User: How can an antibody grip a largely helical surface where lysine, arginine and glutamate mingle with nonpolar side chains? The target is a stress-response A/B barrel domain-containing protein from Helotiales.

Target: MAGIIRITMFKAPTQSSRDALLKNYEKLSKTAVKNSTPYILSLQAGESQPNDPRTQGYSVVAKTEFKDLEDMKYYEDSCEAHRWFKGEVKNLGVEGVCCVFFEASVVG

Starting antibody Fv: VH: QVQLVESGGGVVRPGRSLRLSCAASGFTFSDYHMNWVRQAPGKGLEWVAYIKDDGSVKYYRDSVKGRFTISRDDSKNTLYLQMNSLRTEDTAVYYCARILIEYSGEFKHPLGMDVWGLGTTVTVSS VL: DIVMTQSPLSLSVTPGEPASISCRSSQSRYISEFNNDVDWYLQKPGHSPQLLIYLDSKRFSGVPDRFSGSGSGTEYTLKISRVEAEDVGVYYCMQAGLRSATFGQGTKLEIK

Folding the sequences together gives this model.
């Protein structure tokens, strides 16, 4: 019943690195499969709002949702599209990454 | 037939410079990310520097950052390591290494280092 | 940066007997998802290193099936089911992080 929500934030210092991350997230959303079937319930990514000092350098944020922990572990360990995505991140000069995941305790 | 050949090593005093070259043959050099890895006498392997296939991203171990510069010239199929302000602790055999690439459909996956040169020796001594 | 800790640092094995080498990463792949899978390399006496295992467990082309790799999280193991004389050398694990790469200290394998 409860799904898994995953938030990933990147310190991407240049506009070209931010643009590449978003382009790569778009490809990820279109190509990620488990047993030839899409399994990511939703994927949203964007640049953080400019001129907000609270961002602390996190300039790109993605939210991914999975049916359960098994699908999130598949995303981390086995998904070929996500493996490609991670390899591409290493070539963008990203200075830091923060990733958290949770089940929603509060739904509004 | 895939081959990497290092050159440019030698004996120098501390504070001097050397430029290492790594000539690649038998593969499309511009498709590959590359590493420099070194090994001090009697010691283990130590990663030194990385360069992306198009040269746009470079990484260095902290102890060489600001002193060493990795570069590539795809028209000459050659990888370079410019080593400035050399120190005695930089004494080592220096290897260039190709990062293995596997394709899965349209996905390009960089992996471990599948091709290594024979190495070139740098000795920094007073 | 990632620290890779190998154990043992030296290993003496009777021909035909198994050997096992472990490598512990200071950072879990599940905590730092941008760490690569672990590679294993062999450096035979007087030679350049050669790739044995990548993706934690995948044998590189030409590597005999007596070599196997496994592991998850922070713990990784290279096993040789039956050691042969040609297996003598120093074994290194390696893991790449987001902006760096780290080898283990090496494990010297000898025949007794």

Model: It has to cover nonpolar surface while giving buried polar groups partners to replace water. All structures and binding effects here are predicted, and none is measured. H: and L: mark the antibody's heavy and light chains, and target residues have no prefix. Numbering is sequential along each chain.

User: What does H:L111→Y do in CDR-H3?

Model: The leucine has no consistent target contact. Computed binding goes up, and this mutant becomes the working design. The tyrosine only grazes R83, but L:L55 now meets R83 and H:Y50 meets K90, while L:F34 loses contacts. The benefit may be indirect.

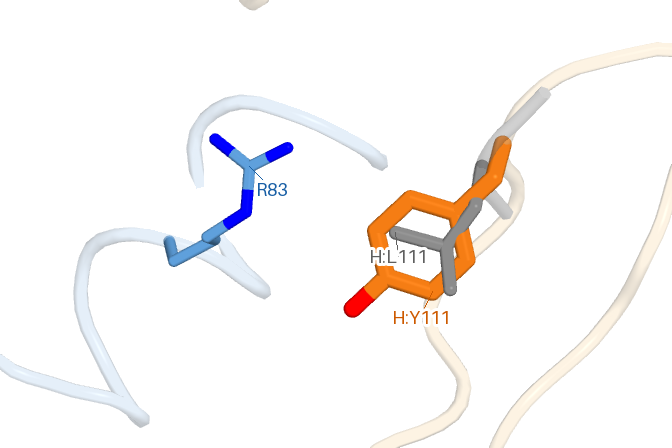
H:L111→Y near R83, with the old side chain gray, the new one orange and target residues blue. Each close-up shows one of several predicted models, with close polar atoms joined by dashes; the discussion ignores those that don't recur across predictions.

User: And nearby H:H109→N?

Model: The histidine hydrogen-bonds to E80 and lies against R83 and W84. Predicted binding is improved, so the substitution is kept. Asparagine only brushes R83 and W84, but L:N35 gains a hydrogen bond to the R83 backbone. The smaller residue may let the light chain settle there.

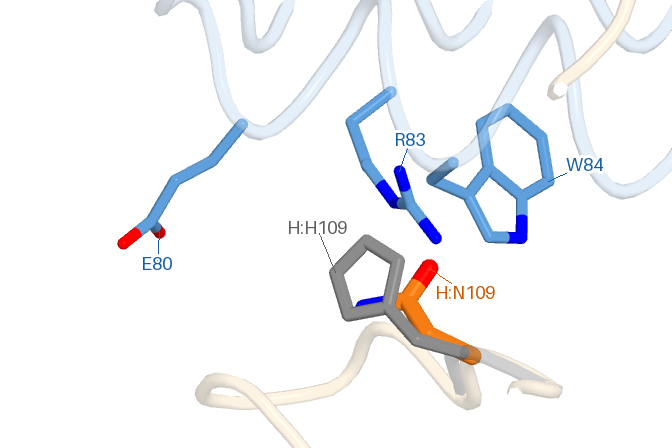
H:H109→N beside E80, R83 and W84.

User: What about L:L98→D in CDR-L3?

Model: The leucine rests on V94, E95 and G96. This mutant ranks worse and is dropped. Aspartate gives up that packing and scarcely reaches K90, probably because a short, charged side chain covers this stretch poorly.

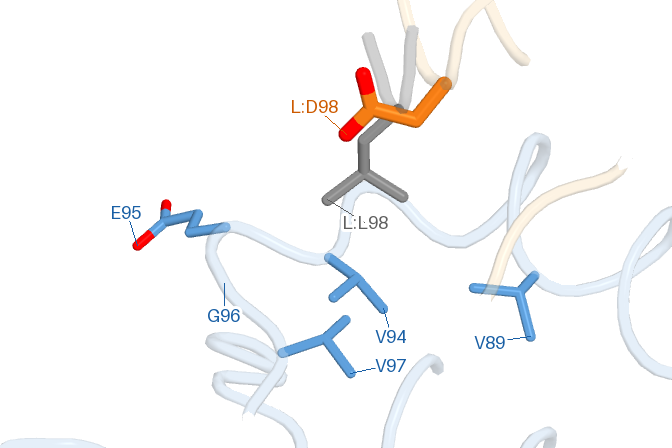
L:L98→D with V89, V94, E95, G96 and V97.

User: How does L:A96→S fare in that loop?

Model: The alanine lightly touches K90. Predicted binding is essentially unchanged, and alanine stays. Serine makes the same glancing contact, so its hydroxyl seems to add little.

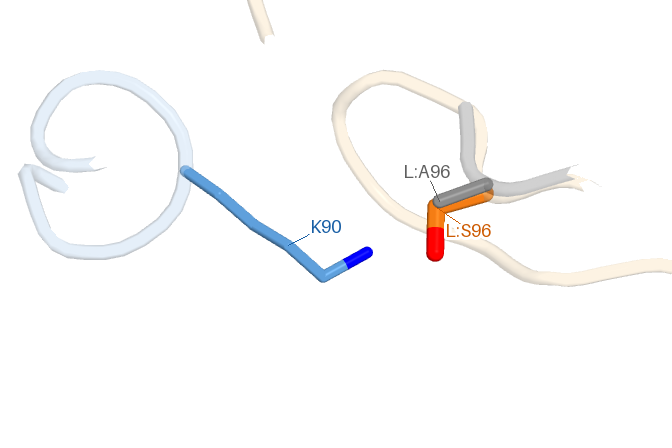
L:A96→S near K90.

User: What happens with L:R99→W?

Model: This CDR-L3 arginine hydrogen-bonds to the backbone of G93 and V94 and leans on E95. The substitution is disfavored by the calculation and discarded. Tryptophan keeps the V94 bond and covers E95 and G96, but both it and H:Y59 lose their bonds to G93. Extra packing apparently cannot replace them.

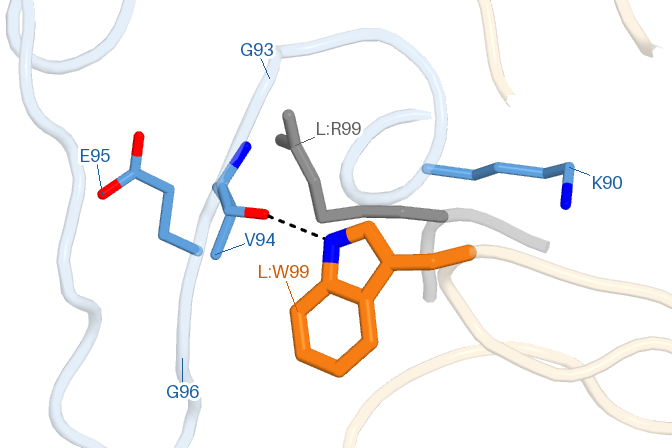
L:R99→W with K90, G93, V94, E95 and G96.

User: And H:F107→G in CDR-H3?

Model: The phenylalanine sits among the helical residues K27, T31, E80, A81 and W84. Computed binding goes down sharply, so the ring stays. Glycine retains only a faint contact with W84, and hydrogen bonds from H:S104 and L:N35 disappear. The ring likely anchors this region.

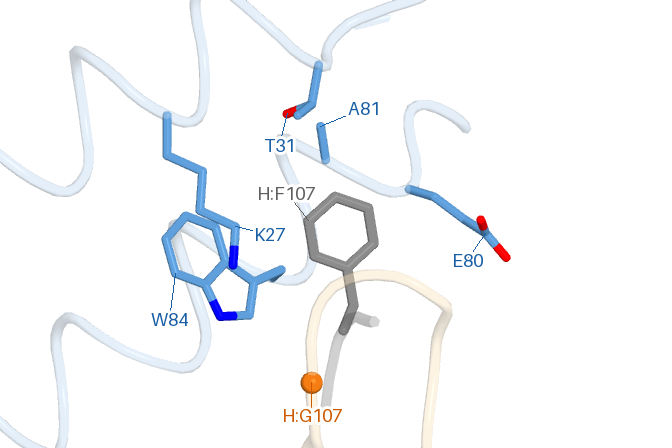
H:F107→G amid K27, T31, E80, A81 and W84.

User: What about H:F107→V?

Model: Against the same phenylalanine, with its reach from K27 to W84, this mutant ranks far worse and is also dropped. Valine contacts W84 alone, and L:R99 loses its bonds to the target backbone. Together, these mutants suggest that the position needs size as well as nonpolar character.

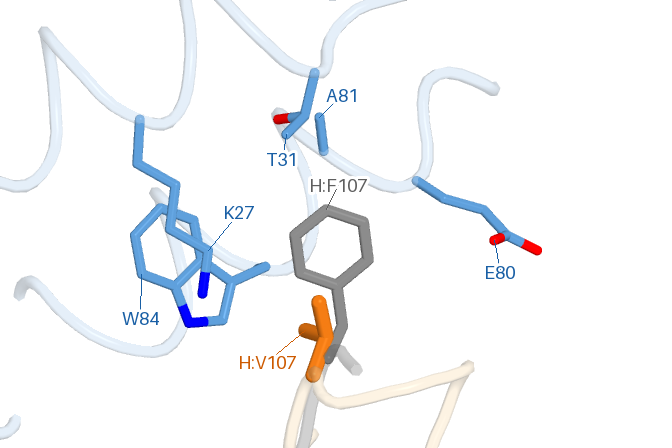
H:F107→V amid K27, T31, E80, A81 and W84.

User: What does H:H33→T do in CDR-H1?

Model: The histidine just brushes N91. The mutant ranks about the same and is not adopted. Threonine has no persistent contact, suggesting that the light touch contributes little in this working design.

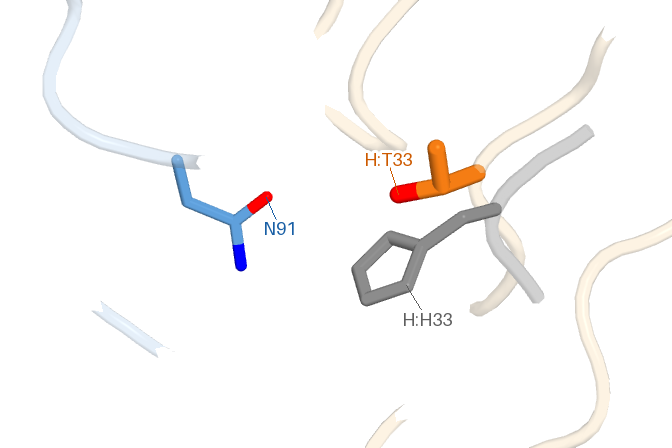
H:H33→T near N91.

User: And L:E33→K in CDR-L1?

Model: The glutamate forms a salt bridge with R6, hydrogen-bonds to target H82 and contacts T8, F10 and V97. Predicted binding is greatly reduced, so glutamate remains. Lysine merely skims E76 and K86, and L:N35 loses its hold on R83 and K86. Repulsion from R6 plausibly displaces the loop.

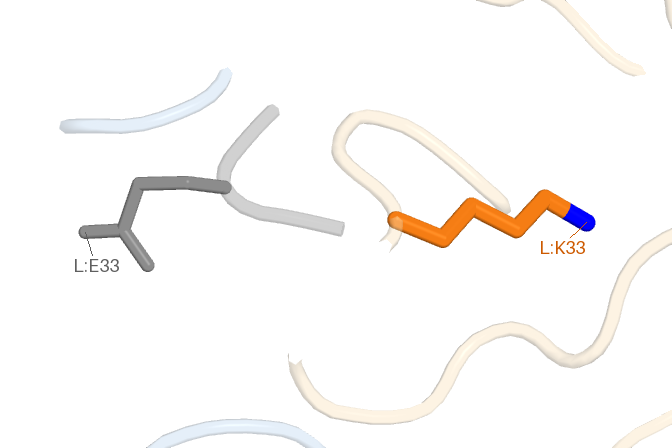
L:E33→K with the old binder overlaid on the new pose and no target residue close enough to draw.

User: How about its neighbor, L:S32→D?

Model: The serine has a marginal contact with R6. Computed binding holds about level, and the working design stays as it is. Aspartate grazes K86 and makes no salt bridge with R6, which may be why the added charge brings nothing.

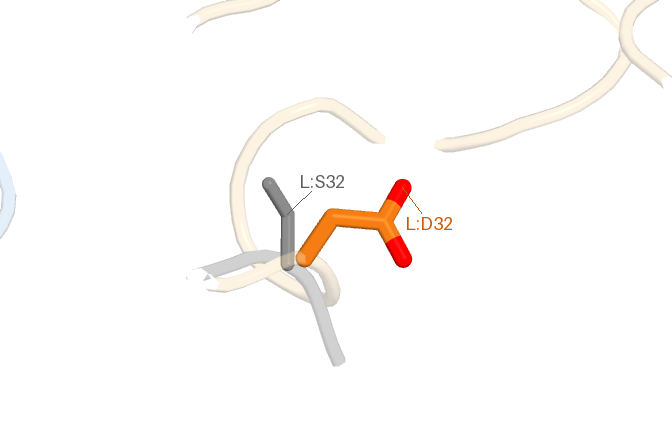
L:S32→D, with no target residue close enough to draw.

User: What comes of L:S100→Y in CDR-L3?

Model: The serine's backbone hydrogen-bonds to K90. Computed binding goes down, and the mutant is set aside. Tyrosine hardly touches K90, while L:R99 loses its bonds to G93 and V94. The bulky ring may distort the loop.

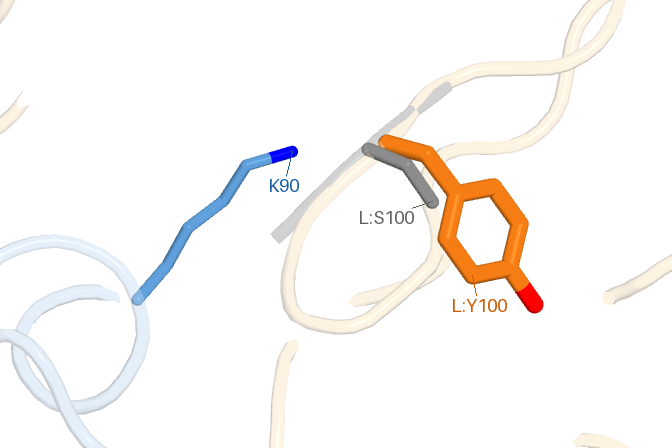
L:S100→Y near K90.

User: And H:S104→V in CDR-H3?

Model: This serine touches E80 and hydrogen-bonds to it. The calculation shows no clear preference, so serine is retained. Valine keeps the contact without the bond, which suggests the bond is dispensable.

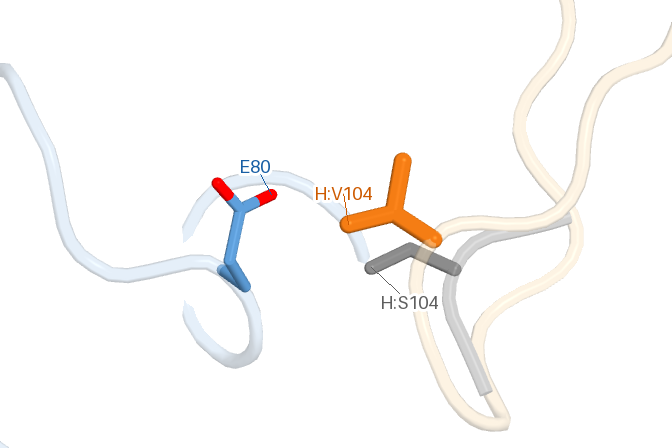
H:S104→V beside E80.

User: What does H:K52→D do in CDR-H2?

Model: The lysine lies against N91. Predicted binding is reduced, and lysine stays. Aspartate still meets N91, so the local contact does not explain the result. H:Y59 loses its bond to G93 and L:E33 loses packing on T8 and F10, perhaps reflecting a wider shift.

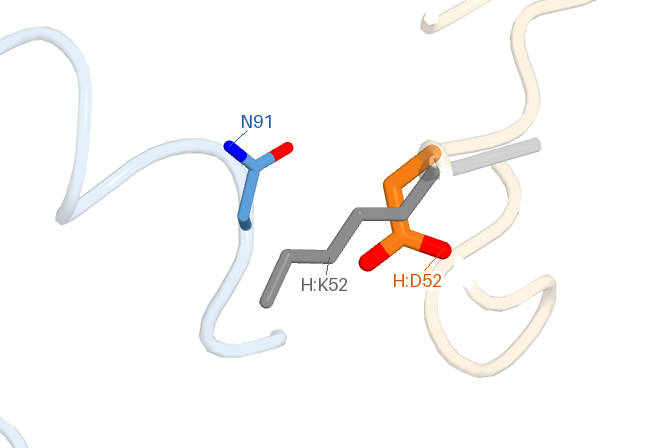
H:K52→D beside N91.

User: How does L:L98→F compare?

Model: It replaces the leucine covering V94, E95 and G96. The mutant is disfavored by the calculation and dropped. Phenylalanine keeps those contacts and adds V89, but H:Y59 and L:E33 lose hydrogen bonds. Taken with aspartate, this suggests a need for a nonpolar residue of moderate size.

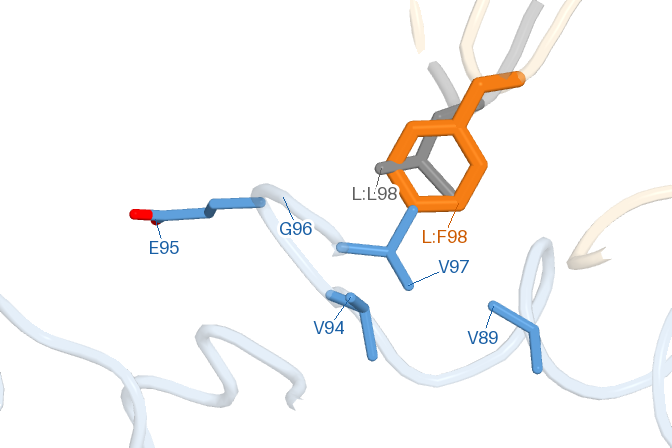
L:L98→F with V89, V94, E95, G96 and V97.

User: And H:E106→Q in CDR-H3?

Model: The glutamate rests against K27. Predicted binding is about unchanged, and the substitution is left out. Glutamine makes the same contact, so the charge seems unimportant here.

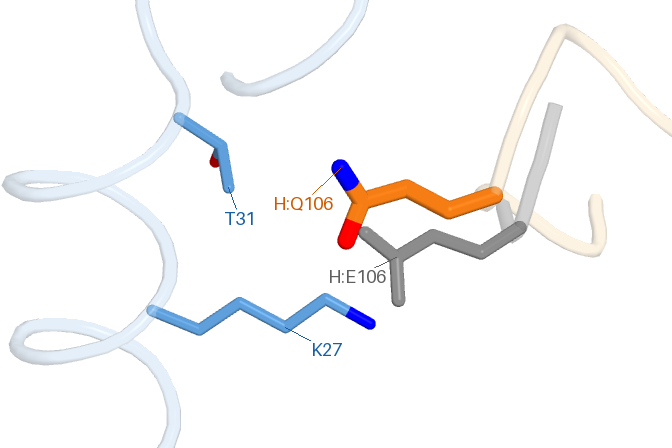
H:E106→Q near K27 and T31.

User: What about H:P110→D in the same loop?

Model: The proline only skims R83. This mutant ranks better and becomes the working design. Aspartate hydrogen-bonds to N91, while H:V57 and H:Y59 gain contacts with target L92 and G93, respectively. These gains seem to outweigh the like charge of nearby E88 and the loss of the bond from L:S100 to K90.

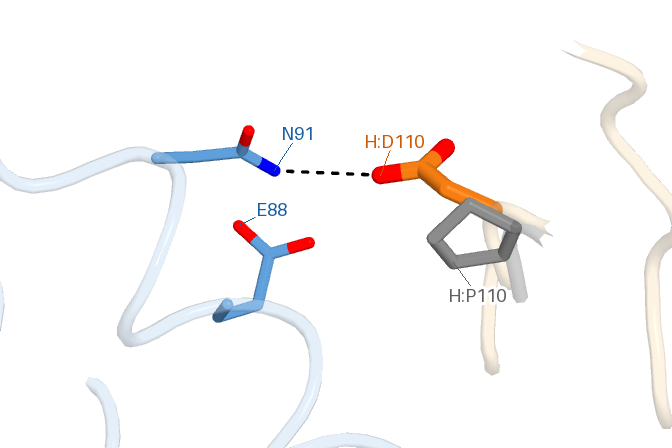
H:P110→D beside E88 and N91.

User: What does L:A96→S do on this background?

Model: The alanine still only brushes K90. Computed binding again stays about level, so alanine is kept. Serine now hydrogen-bonds to K90, but that may only repay the cost of taking both groups away from water.

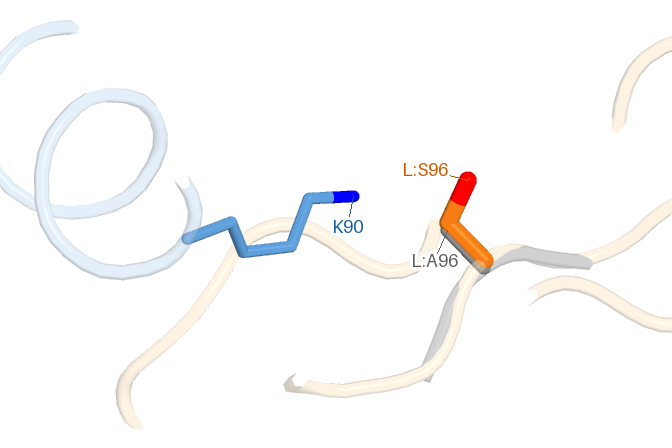
L:A96→S beside K90.

User: Which design is best overall?

Model: The one combining H:L111→Y, H:H109→N and H:P110→D, all in CDR-H3. Its predicted binding is greatly improved over the start, and its interface is modelled with confidence.

Final design: VH: QVQLVESGGGVVRPGRSLRLSCAASGFTFSDYHMNWVRQAPGKGLEWVAYIKDDGSVKYYRDSVKGRFTISRDDSKNTLYLQMNSLRTEDTAVYYCARILIEYSGEFKNDYGMDVWGLGTTVTVSS VL: DIVMTQSPLSLSVTPGEPASISCRSSQSRYISEFNNDVDWYLQKPGHSPQLLIYLDSKRFSGVPDRFSGSGSGTEYTLKISRVEAEDVGVYYCMQAGLRSATFGQGTKLEIK

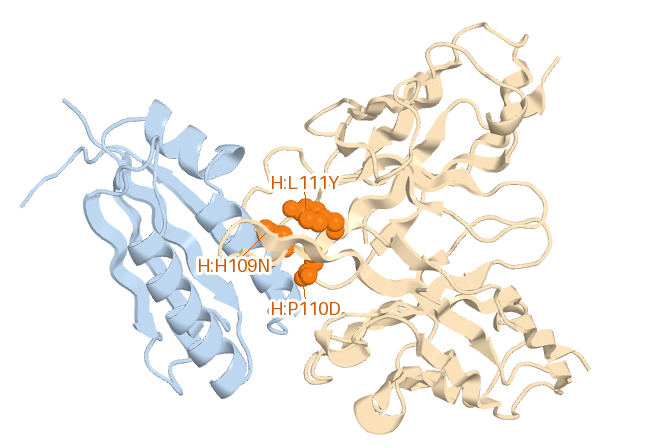
The final complex, with the target pale blue, the binder pale orange and side chains that differ from the start as orange spheres.

User: What does this target want from a binder?

Model: The predictions favor a large aromatic side chain at H:107, against K27, T31, E80, A81 and W84, and an acidic one at L:33, paired with R6. Along G93 to G96, they favor leucine at L:98 and arginine at L:99, with a small residue at L:100. Lysine is preferred to aspartate at H:52. In CDR-H3, they favor aspartate at H:110 to bond with N91, flanked by asparagine and tyrosine, whose benefits appear indirect.

They disfavor shrinking H:107, reversing the charge at L:33, placing an acid at L:98 and putting aromatic rings at L:98 through L:100. H:33, H:104, H:106, L:32 and L:96 tolerate the substitutions tried, without predicted gain. An added contact or hydrogen bond does not by itself raise computed binding, so each substitution is best judged across the whole interface.